The target is a DUF6673 domain-containing protein: MQVNFDTLNFDATDADTLQKYLDAMQIVSEKANRLDKDAPQPKQYQYLCETVKTCFDDIFGAGTGEKICGANNSLRACTNALRELVEEYNHQMSEQKRANEALIAEMETGKAVDTE

The starting design is a 67-residue minibinder: SKMTKKEFIKLIKDKIKSKEKDNPDFLKFAINFAEGVAESGGDDEDKEMTDHQLDLGEFAYVLIAIA

Predicted structure:
Amino acid sequence: MQVNFDTLNFDATDADTLQKYLDAMQIVSEKANRLDKDAPQPKQYQYLCETVKTCFDDIFGAGTGEKICGANNSLRACTNALRELVEEYNHQMSEQKRANEALIAEMETGKAVDTE
Amino acid sequence: SKMTKKEFIKLIKDKIKSKEKDNPDFLKFAINFAEGVAESGGDDEDKEMTDHQLDLGEFAYVLIAIA
């Protein structure tokens, strides 16, 4: 099941949303690096799932991680949700880059008429 | 035909290479996590990864994508 980022109002060009996303990604990376690899596998899964759910809560508000990932600790579901979030962020950044490049090309076409 | 440790390490190295110039500090966290996944279950590179290792390997791949 795919995450609906329009319903979540995820706009990576909004400064507050972008800051929350970047802070959450830093926390995910740091927490994942602290995974106890000697713990039993179910505890490892629980730890990573909680890390992902907290990521969504930090960006979108309390309860979002449970809504998106489910009430259980499915590592597959949580990993897929995190991957979709990262992919959506990258998509929005790529679209912003394309829009800026198109605008610059329009300005350069007009500037070529006026001479630089 | 499950992915072997060797194939996982190659996938990780290729992804890291594509990201290395963007954010090396985040890559350190992701590399440490991925190395931990590859080291679990012994040192035989040709051995197939277990389903649990593959689940963790997918998470490692997402961590690299963050970087």
């Amino acid at each position: 099941m795919q995450v609906n980022f329009d319903t979540l109002n995820f706009d990576a060009t909004d400064a507050d949303t972008l800051q929350k996303y970047l802070d959450a990604m830093q926390i995910v990376s740091e927490k994942a690096n602290r995974l106890d690899k000697d713990a039993p596998q179910p505890k490892q899964y629980q730890y990573l799932c909680e890390t992902v759910k907290t990521c969504f809560d930090d960006i979108f508000g309390a309860g979002t991680g449970e809504k998106i990932c489910g009430a259980n600790n499915s590592l597959r579901a949580c990993t897929n949700a995190l991957r979709e979030l990262v992919e959506e962020y990258n998509h929005q950044m790529s679209e912003q880059k394309r829009a800026n490049e198109a605008l610059i090309a329009e300005m350069e076409t007009g500037k070529a008429v006026d001479t630089e | 035909s499950k992915m072997t440790k060797k194939e996982f390490i190659k996938l990780i190295k290729d992804k890291i290479k594509s990201k290395e110039k963007d954010n090396p500090d985040f890559l350190k966290f992701a590399i440490n996590f991925a190395e931990g996944v590859a080291e679990s279950g012994g040192d035989d590179e040709d051995k197939e990864m277990t389903d649990h290792q593959l689940d963790l390997g997918e998470f490692a791949y997402v961590l690299i994508a963050i970087a």

The site is mostly helical. Target residues A32, L35, L48, V52 and L82 provide a nonpolar surface, accompanied by polar and charged side chains such as S29, N33, Q41, Y45, R76 and R83. The binder meets it with helices 2 and 3. Every gain, loss or lack of change described here is a computational estimate, as is every structure, and none is measured. Each round makes substitutions in the working design, the best binder up to that point.

## Round 1: position 59

Problem: What does F59->H do in binder helix 3?

Solution: It is expected to reduce affinity, so the starting design stays. Binder F59 lies against target L48, V52, T79 and L82, whereas the histidine variant cannot be placed reliably. A smaller, more polar ring probably suits this largely hydrophobic patch poorly.

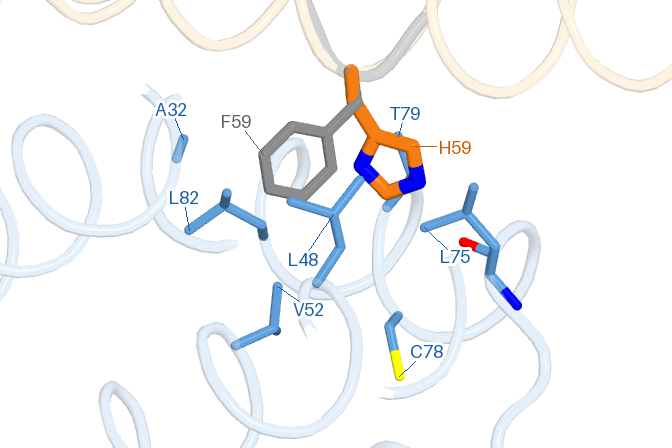
F59->H is laid onto the earlier pose near target L48, V52, T79 and L82, with the old side chain gray, the new one orange and target residues blue. Dashes in these pictures mark polar contacts in a single prediction; the text goes by what most predictions agree on, which may be fewer bonds.

## Round 2: positions 29 and 65

Problem: How does the binder fare with F29->N in helix 2 and A65->M in helix 3?

Solution: It ranks better and becomes the working design. Binder F29 rests against target S29, E30 and N33; asparagine keeps the N33 contact and hydrogen-bonds to S29. Binder A65 only grazes target V86 and N90, while the longer methionine lies along R83, V86 and E87. Either the polar match or the added reach could help, and their effects cannot be separated here.

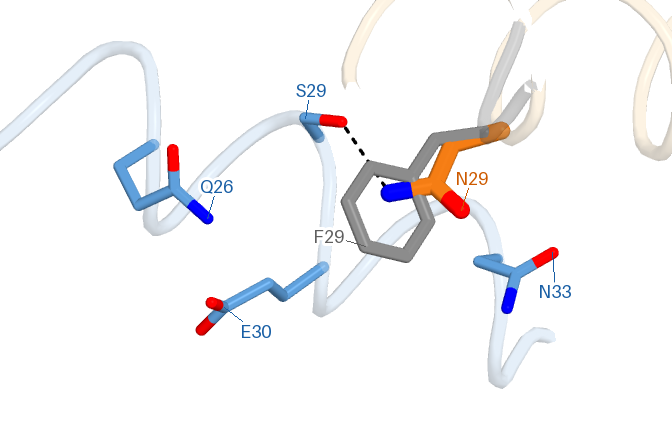
F29->N is shown with target Q26, S29, E30 and N33.

## Round 3: position 65

Problem: What follows from M65->W in binder helix 3?

Solution: Predicted affinity is lower, and M65 is kept. Tryptophan retains the contact with target V86 but gives up R83 and E87. A flexible chain seems to follow this helical surface more closely than a broad, rigid ring.

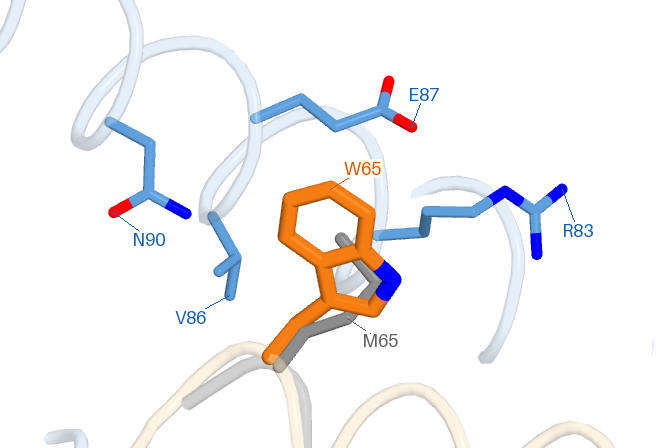
M65->W appears beside target R83, V86, E87 and N90.

## Round 4: positions 33 and 62

Problem: What happens when F33->L in helix 2 is paired with V62->A in helix 3?

Solution: The variant is expected to be a much weaker binder, and neither substitution is kept. In the working design, F33 touches target A32, L35 and L48, and V62 touches target L82 and R83. The variant has no dependable pose. Shrinking both side chains plausibly removes hydrophobic packing, though the share due to each is unknown.

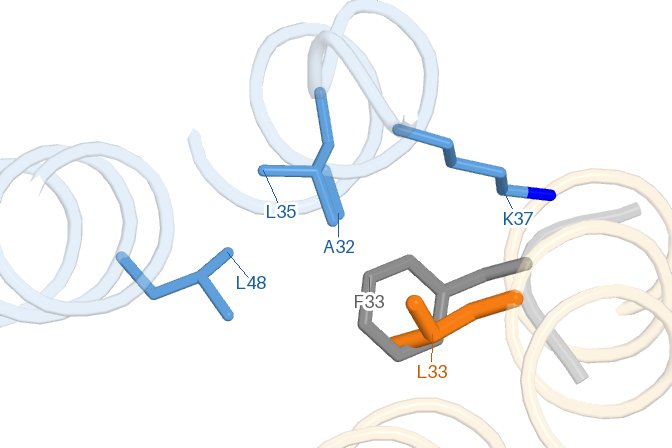
F33->L is drawn with target A32, L35, K37 and L48.

## Round 5: position 26

Problem: How does F26->I in binder helix 2 compare?

Solution: It is expected to enhance affinity greatly and joins the working design. Isoleucine meets target M25, Q26 and S29, just as phenylalanine does, and binder N29 now also nestles against target S29. The more compact side chain may let helix 2 settle better, although so small a contact change does not fully explain the gain.

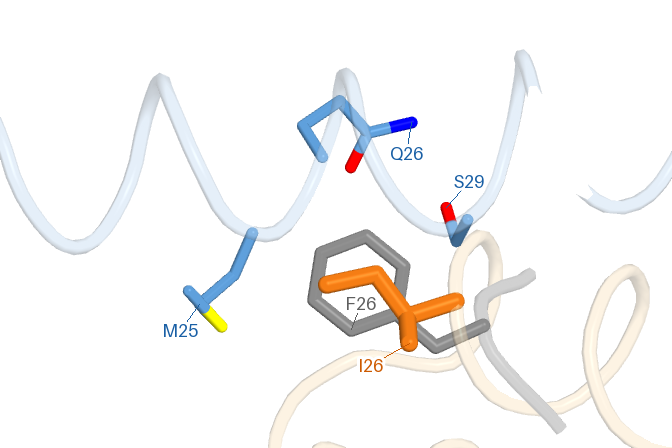
F26->I is shown alongside target M25, Q26 and S29.

## Round 6: position 32

Problem: What is the effect of N32->H in binder helix 2?

Solution: The variant ranks worse, so N32 stays. The asparagine brushes target N33, while histidine finds no lasting partner. Elsewhere, binder D55 loses its packing and salt bridge with target R76, which suggests that the cost is indirect.

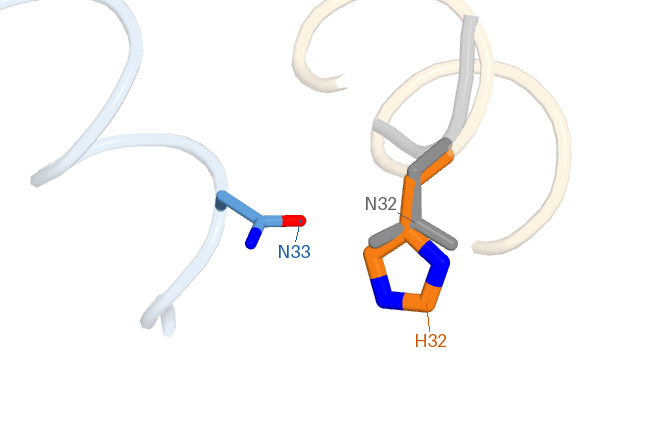
N32->H is drawn with target N33.

## Round 7: position 36

Problem: Does G36->D in binder helix 2 alter the prediction?

Solution: Predicted affinity is about the same, and G36 remains. Aspartate turns a glancing contact with target K37 into fuller packing. However, binder I26 loses its packing against target M25, as does binder N29 against target S29, so the changes may cancel.

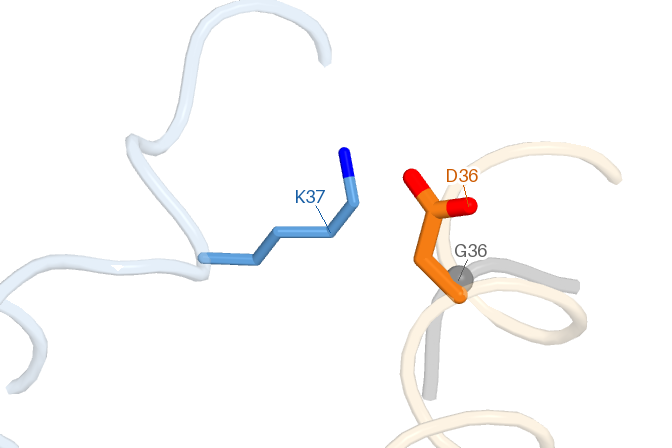
G36->D appears next to target K37.

## Round 8: position 62

Problem: What comes of V62->D in binder helix 3?

Solution: It is expected to reduce affinity, and V62 is retained. Aspartate still touches target L82 and R83 and adds a salt bridge to R83. Meanwhile, packing is lost between binder M65 and target R83, and between binder D55 and target R76. The new charge pair apparently cannot repay those losses and the cost of placing a carboxylate beside a leucine.

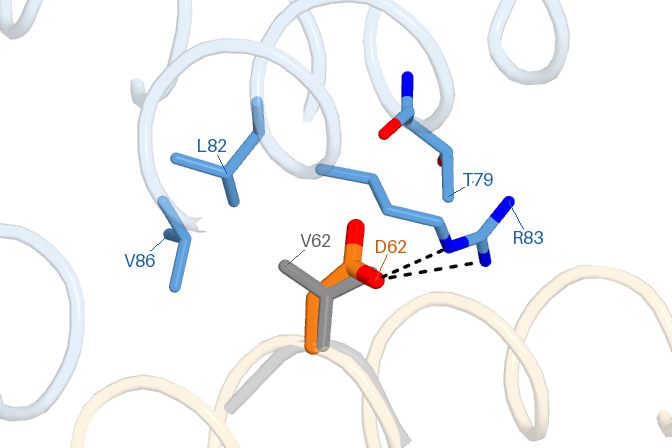
V62->D is shown among target T79, L82, R83 and V86.

## Round 9: position 37

Problem: How does the binder respond to V37->M in helix 2?

Solution: It ranks worse, leaving V37 in place. Both side chains merely skim target K37, so the contacts do not explain the difference.

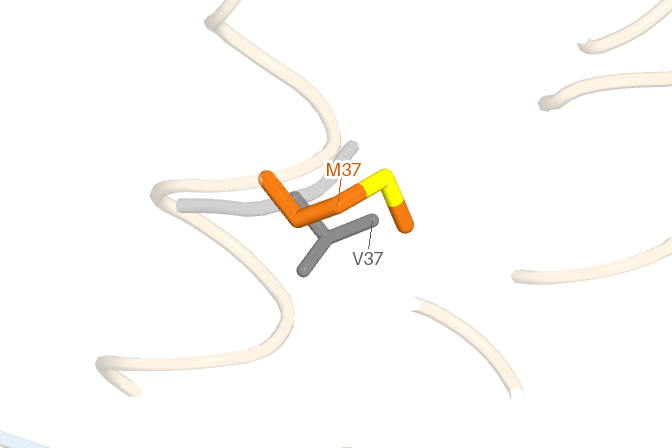
V37->M is shown with no target residue close enough to draw.

## Round 10: position 21

Problem: What does K21->I do in a binder loop?

Solution: Predicted affinity is higher, and I21 is carried forward. Neither lysine nor isoleucine holds a steady contact with the target. An effect on the loop's own shape is possible, but the interface offers no explanation.

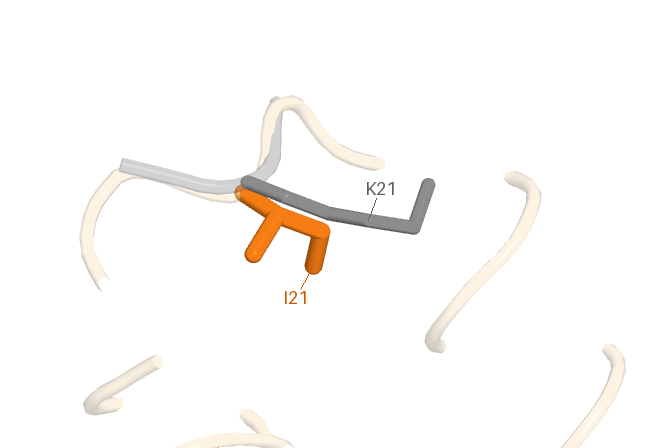
K21->I is pictured without target residues, as none lies near enough.

## Round 11: position 41

Problem: Where does G41->V in binder helix 2 leave the design?

Solution: The variant is expected to be a stronger binder and becomes the working design. This position has no persistent target contact before or after. Replacing a flexible glycine might restrain the binder's backbone or improve its internal packing.

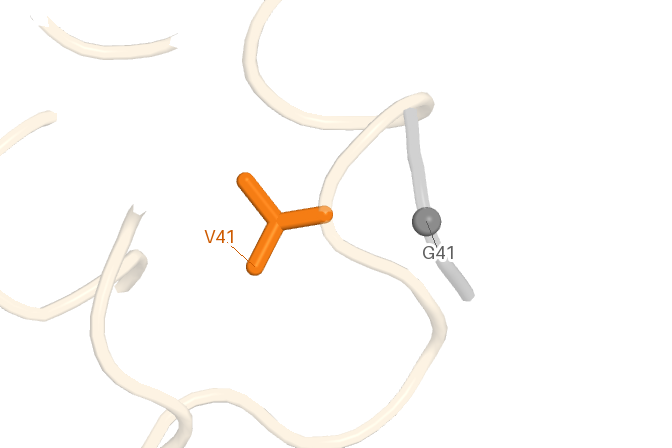
G41->V is shown with the old binder laid onto the new pose and no target residue in drawing range.

## Round 12: position 59

Problem: What happens with F59->D in binder helix 3?

Solution: Predicted affinity is far lower, so F59 stays. The binder adopts a different pose, in which aspartate touches target T79 and forms a salt bridge with R76. The phenylalanine's contacts with target L48, V52 and L82 are gone. As with histidine, polarity seems ill suited to that patch, and a full charge is especially costly to bury.

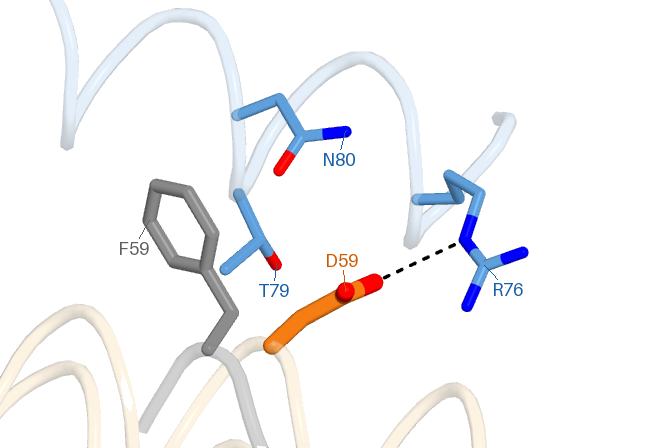
F59->D is shown near target R76, T79 and N80, with the old binder laid onto the new pose.

## Round 13: positions 36 and 52

Problem: How do G36->S in helix 2 and H52->N in helix 3 act together?

Solution: The variant ranks about the same, and neither is adopted. Serine, like glycine, hardly reaches target K37. Asparagine preserves the histidine's packing against target Q41 and Y45 and its hydrogen bond to Y45, adding another to Q41. Either polar side chain appears to serve, and the extra bond brings no evident net gain in this pairing.

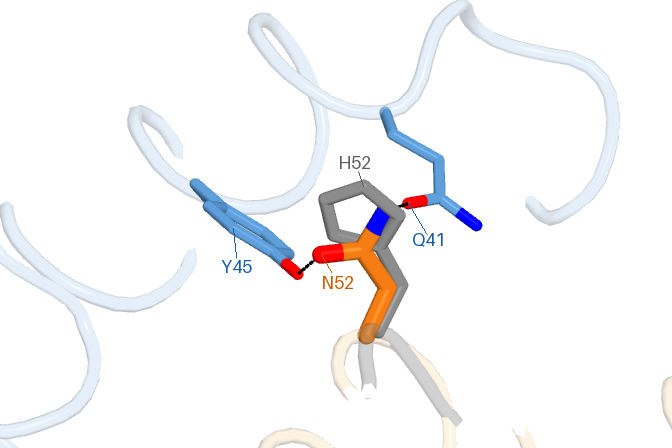
H52->N is drawn with target Q41 and Y45.

## Round 14: position 57

Problem: What is the result of G57->A in binder helix 3?

Solution: Predicted affinity is essentially unchanged, so G57 remains. Neither residue engages the target steadily. Alanine generally favors a helix, and binder D55 gains packing against target Y45, but no clear benefit follows.

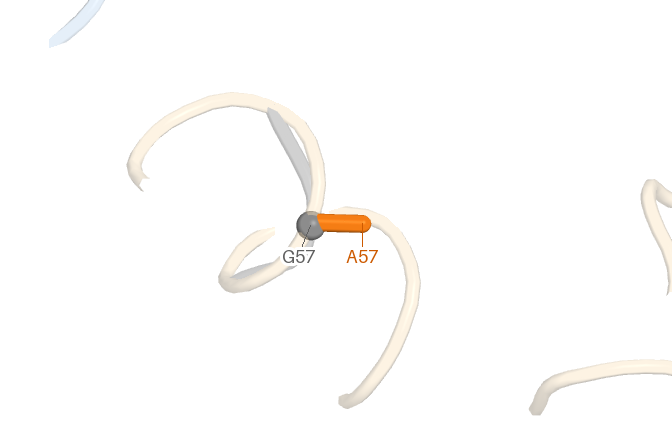
G57->A appears with no target residue near enough to include.

## Round 15: positions 52 and 59

Problem: What if H52->N is combined with F59->I, both in binder helix 3?

Solution: The pair is expected to reduce affinity and is set aside. Binder N52 again hydrogen-bonds to target Q41 and Y45. Isoleucine keeps target L48 and T79 and reaches L75, but loses V52 and L82, while binder L63 shifts from target A32 to S29. Since H52->N is tolerated in round 13, losing the aromatic ring at 59 is the likelier cause, though F59->I is not tested alone.

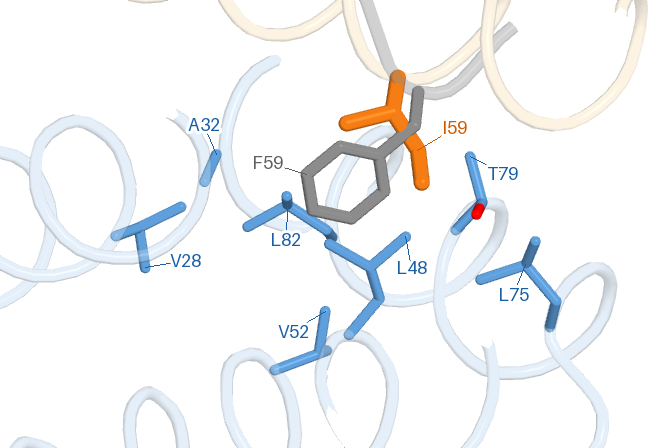
F59->I is shown among target A32, L48, V52, L75, T79 and L82.

## Round 16: positions 26 and 59

Problem: How does I26->V in helix 2 fare alongside F59->Y in helix 3?

Solution: The variant is expected to bind about as well, and the working design stands. Valine keeps target Q26 and S29 but no longer reaches M25. Tyrosine reproduces the phenylalanine's contacts with target L48, V52, T79 and L82. A six-membered aromatic ring thus seems to fit this patch, although the two substitutions could be offsetting each other.

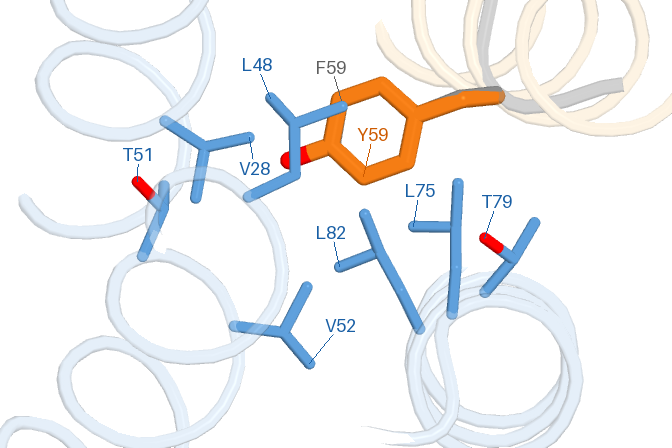
F59->Y is drawn with target residues including L48, V52, T79 and L82.

## Round 17: position 33

Problem: What does F33->W do in binder helix 2?

Solution: The variant ranks far worse, and F33 is kept. Tryptophan still meets target A32, L35 and L48 and adds a hydrogen bond to the A32 backbone. Yet binder N29 loses its packing against target S29, and binder L63 against target A32. The larger ring may prop the neighboring surfaces apart.

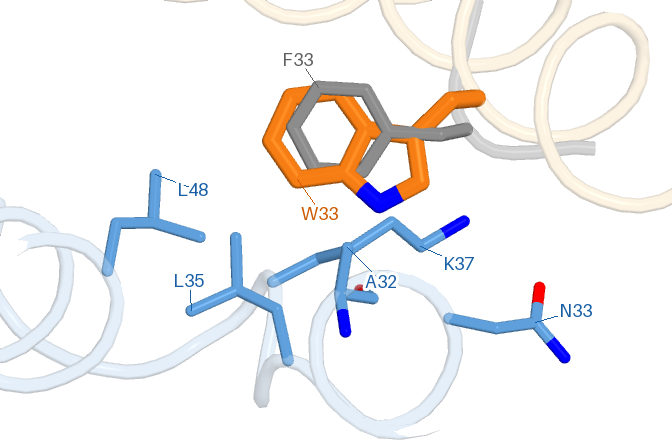
F33->W appears with target A32, N33, L35, K37 and L48.

## Round 18: position 55

Problem: What is the effect of D55->Y in binder helix 3?

Solution: Predicted affinity stays about level, and D55 is retained. Tyrosine still leans on target R76 but lacks the aspartate's salt bridge to it and hydrogen bond to target Y45. Binder E58 forms its own salt bridge with target R76, which may compensate.

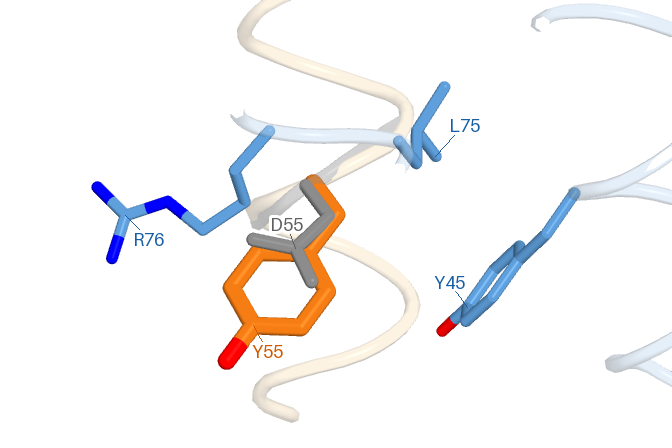
D55->Y is shown beside target Y45, L75 and R76.

## What this target wants

The best design overall carries K21->I, F26->I, F29->N, G41->V and A65->M, and ranks far better than the start, with a confidently predicted interface.

Its sequence is: SKMTKKEFIKLIKDKIKSKEIDNPDILKNAINFAEGVAESVGDDEDKEMTDHQLDLGEFAYVLIMIA

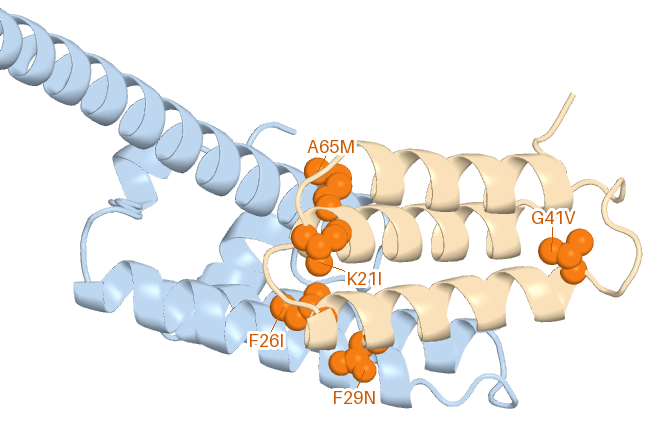
The whole final complex shows the target in pale blue and the binder in pale orange, with side chains that differ from the start as orange spheres.

The predictions favor a hydrophobic center built on binder F33, against target A32, L35 and L48, and binder F59, against target L48, V52, T79 and L82. Tyrosine also appears acceptable at 59. Binder V62, L63 and I66 extend this nonpolar face, and a compact branched residue at 26 suits target M25, Q26 and S29. Asparagine at 29, hydrogen-bonding to target S29 and N33, is favored together with a flexible methionine at 65 along target R83, V86 and E87.

The polar contacts of helix 3 look more adaptable. Histidine or asparagine at binder position 52 can pair with target Q41 and Y45, and an acid at 55 or 58 can pair with target R76. Binder I21 and V41 are also favored, without steady target contact.

The predictions disfavor histidine or aspartate at binder position 59, and probably isoleucine too, as well as aspartate at 62, tryptophan at 33 or 65, and shrinking 33 and 62 together. Histidine at 32 and methionine at 37 also rank worse, for less clear reasons. Across these variants, preserving the fit of the hydrophobic center appears to matter more to predicted affinity than adding a hydrogen bond or salt bridge.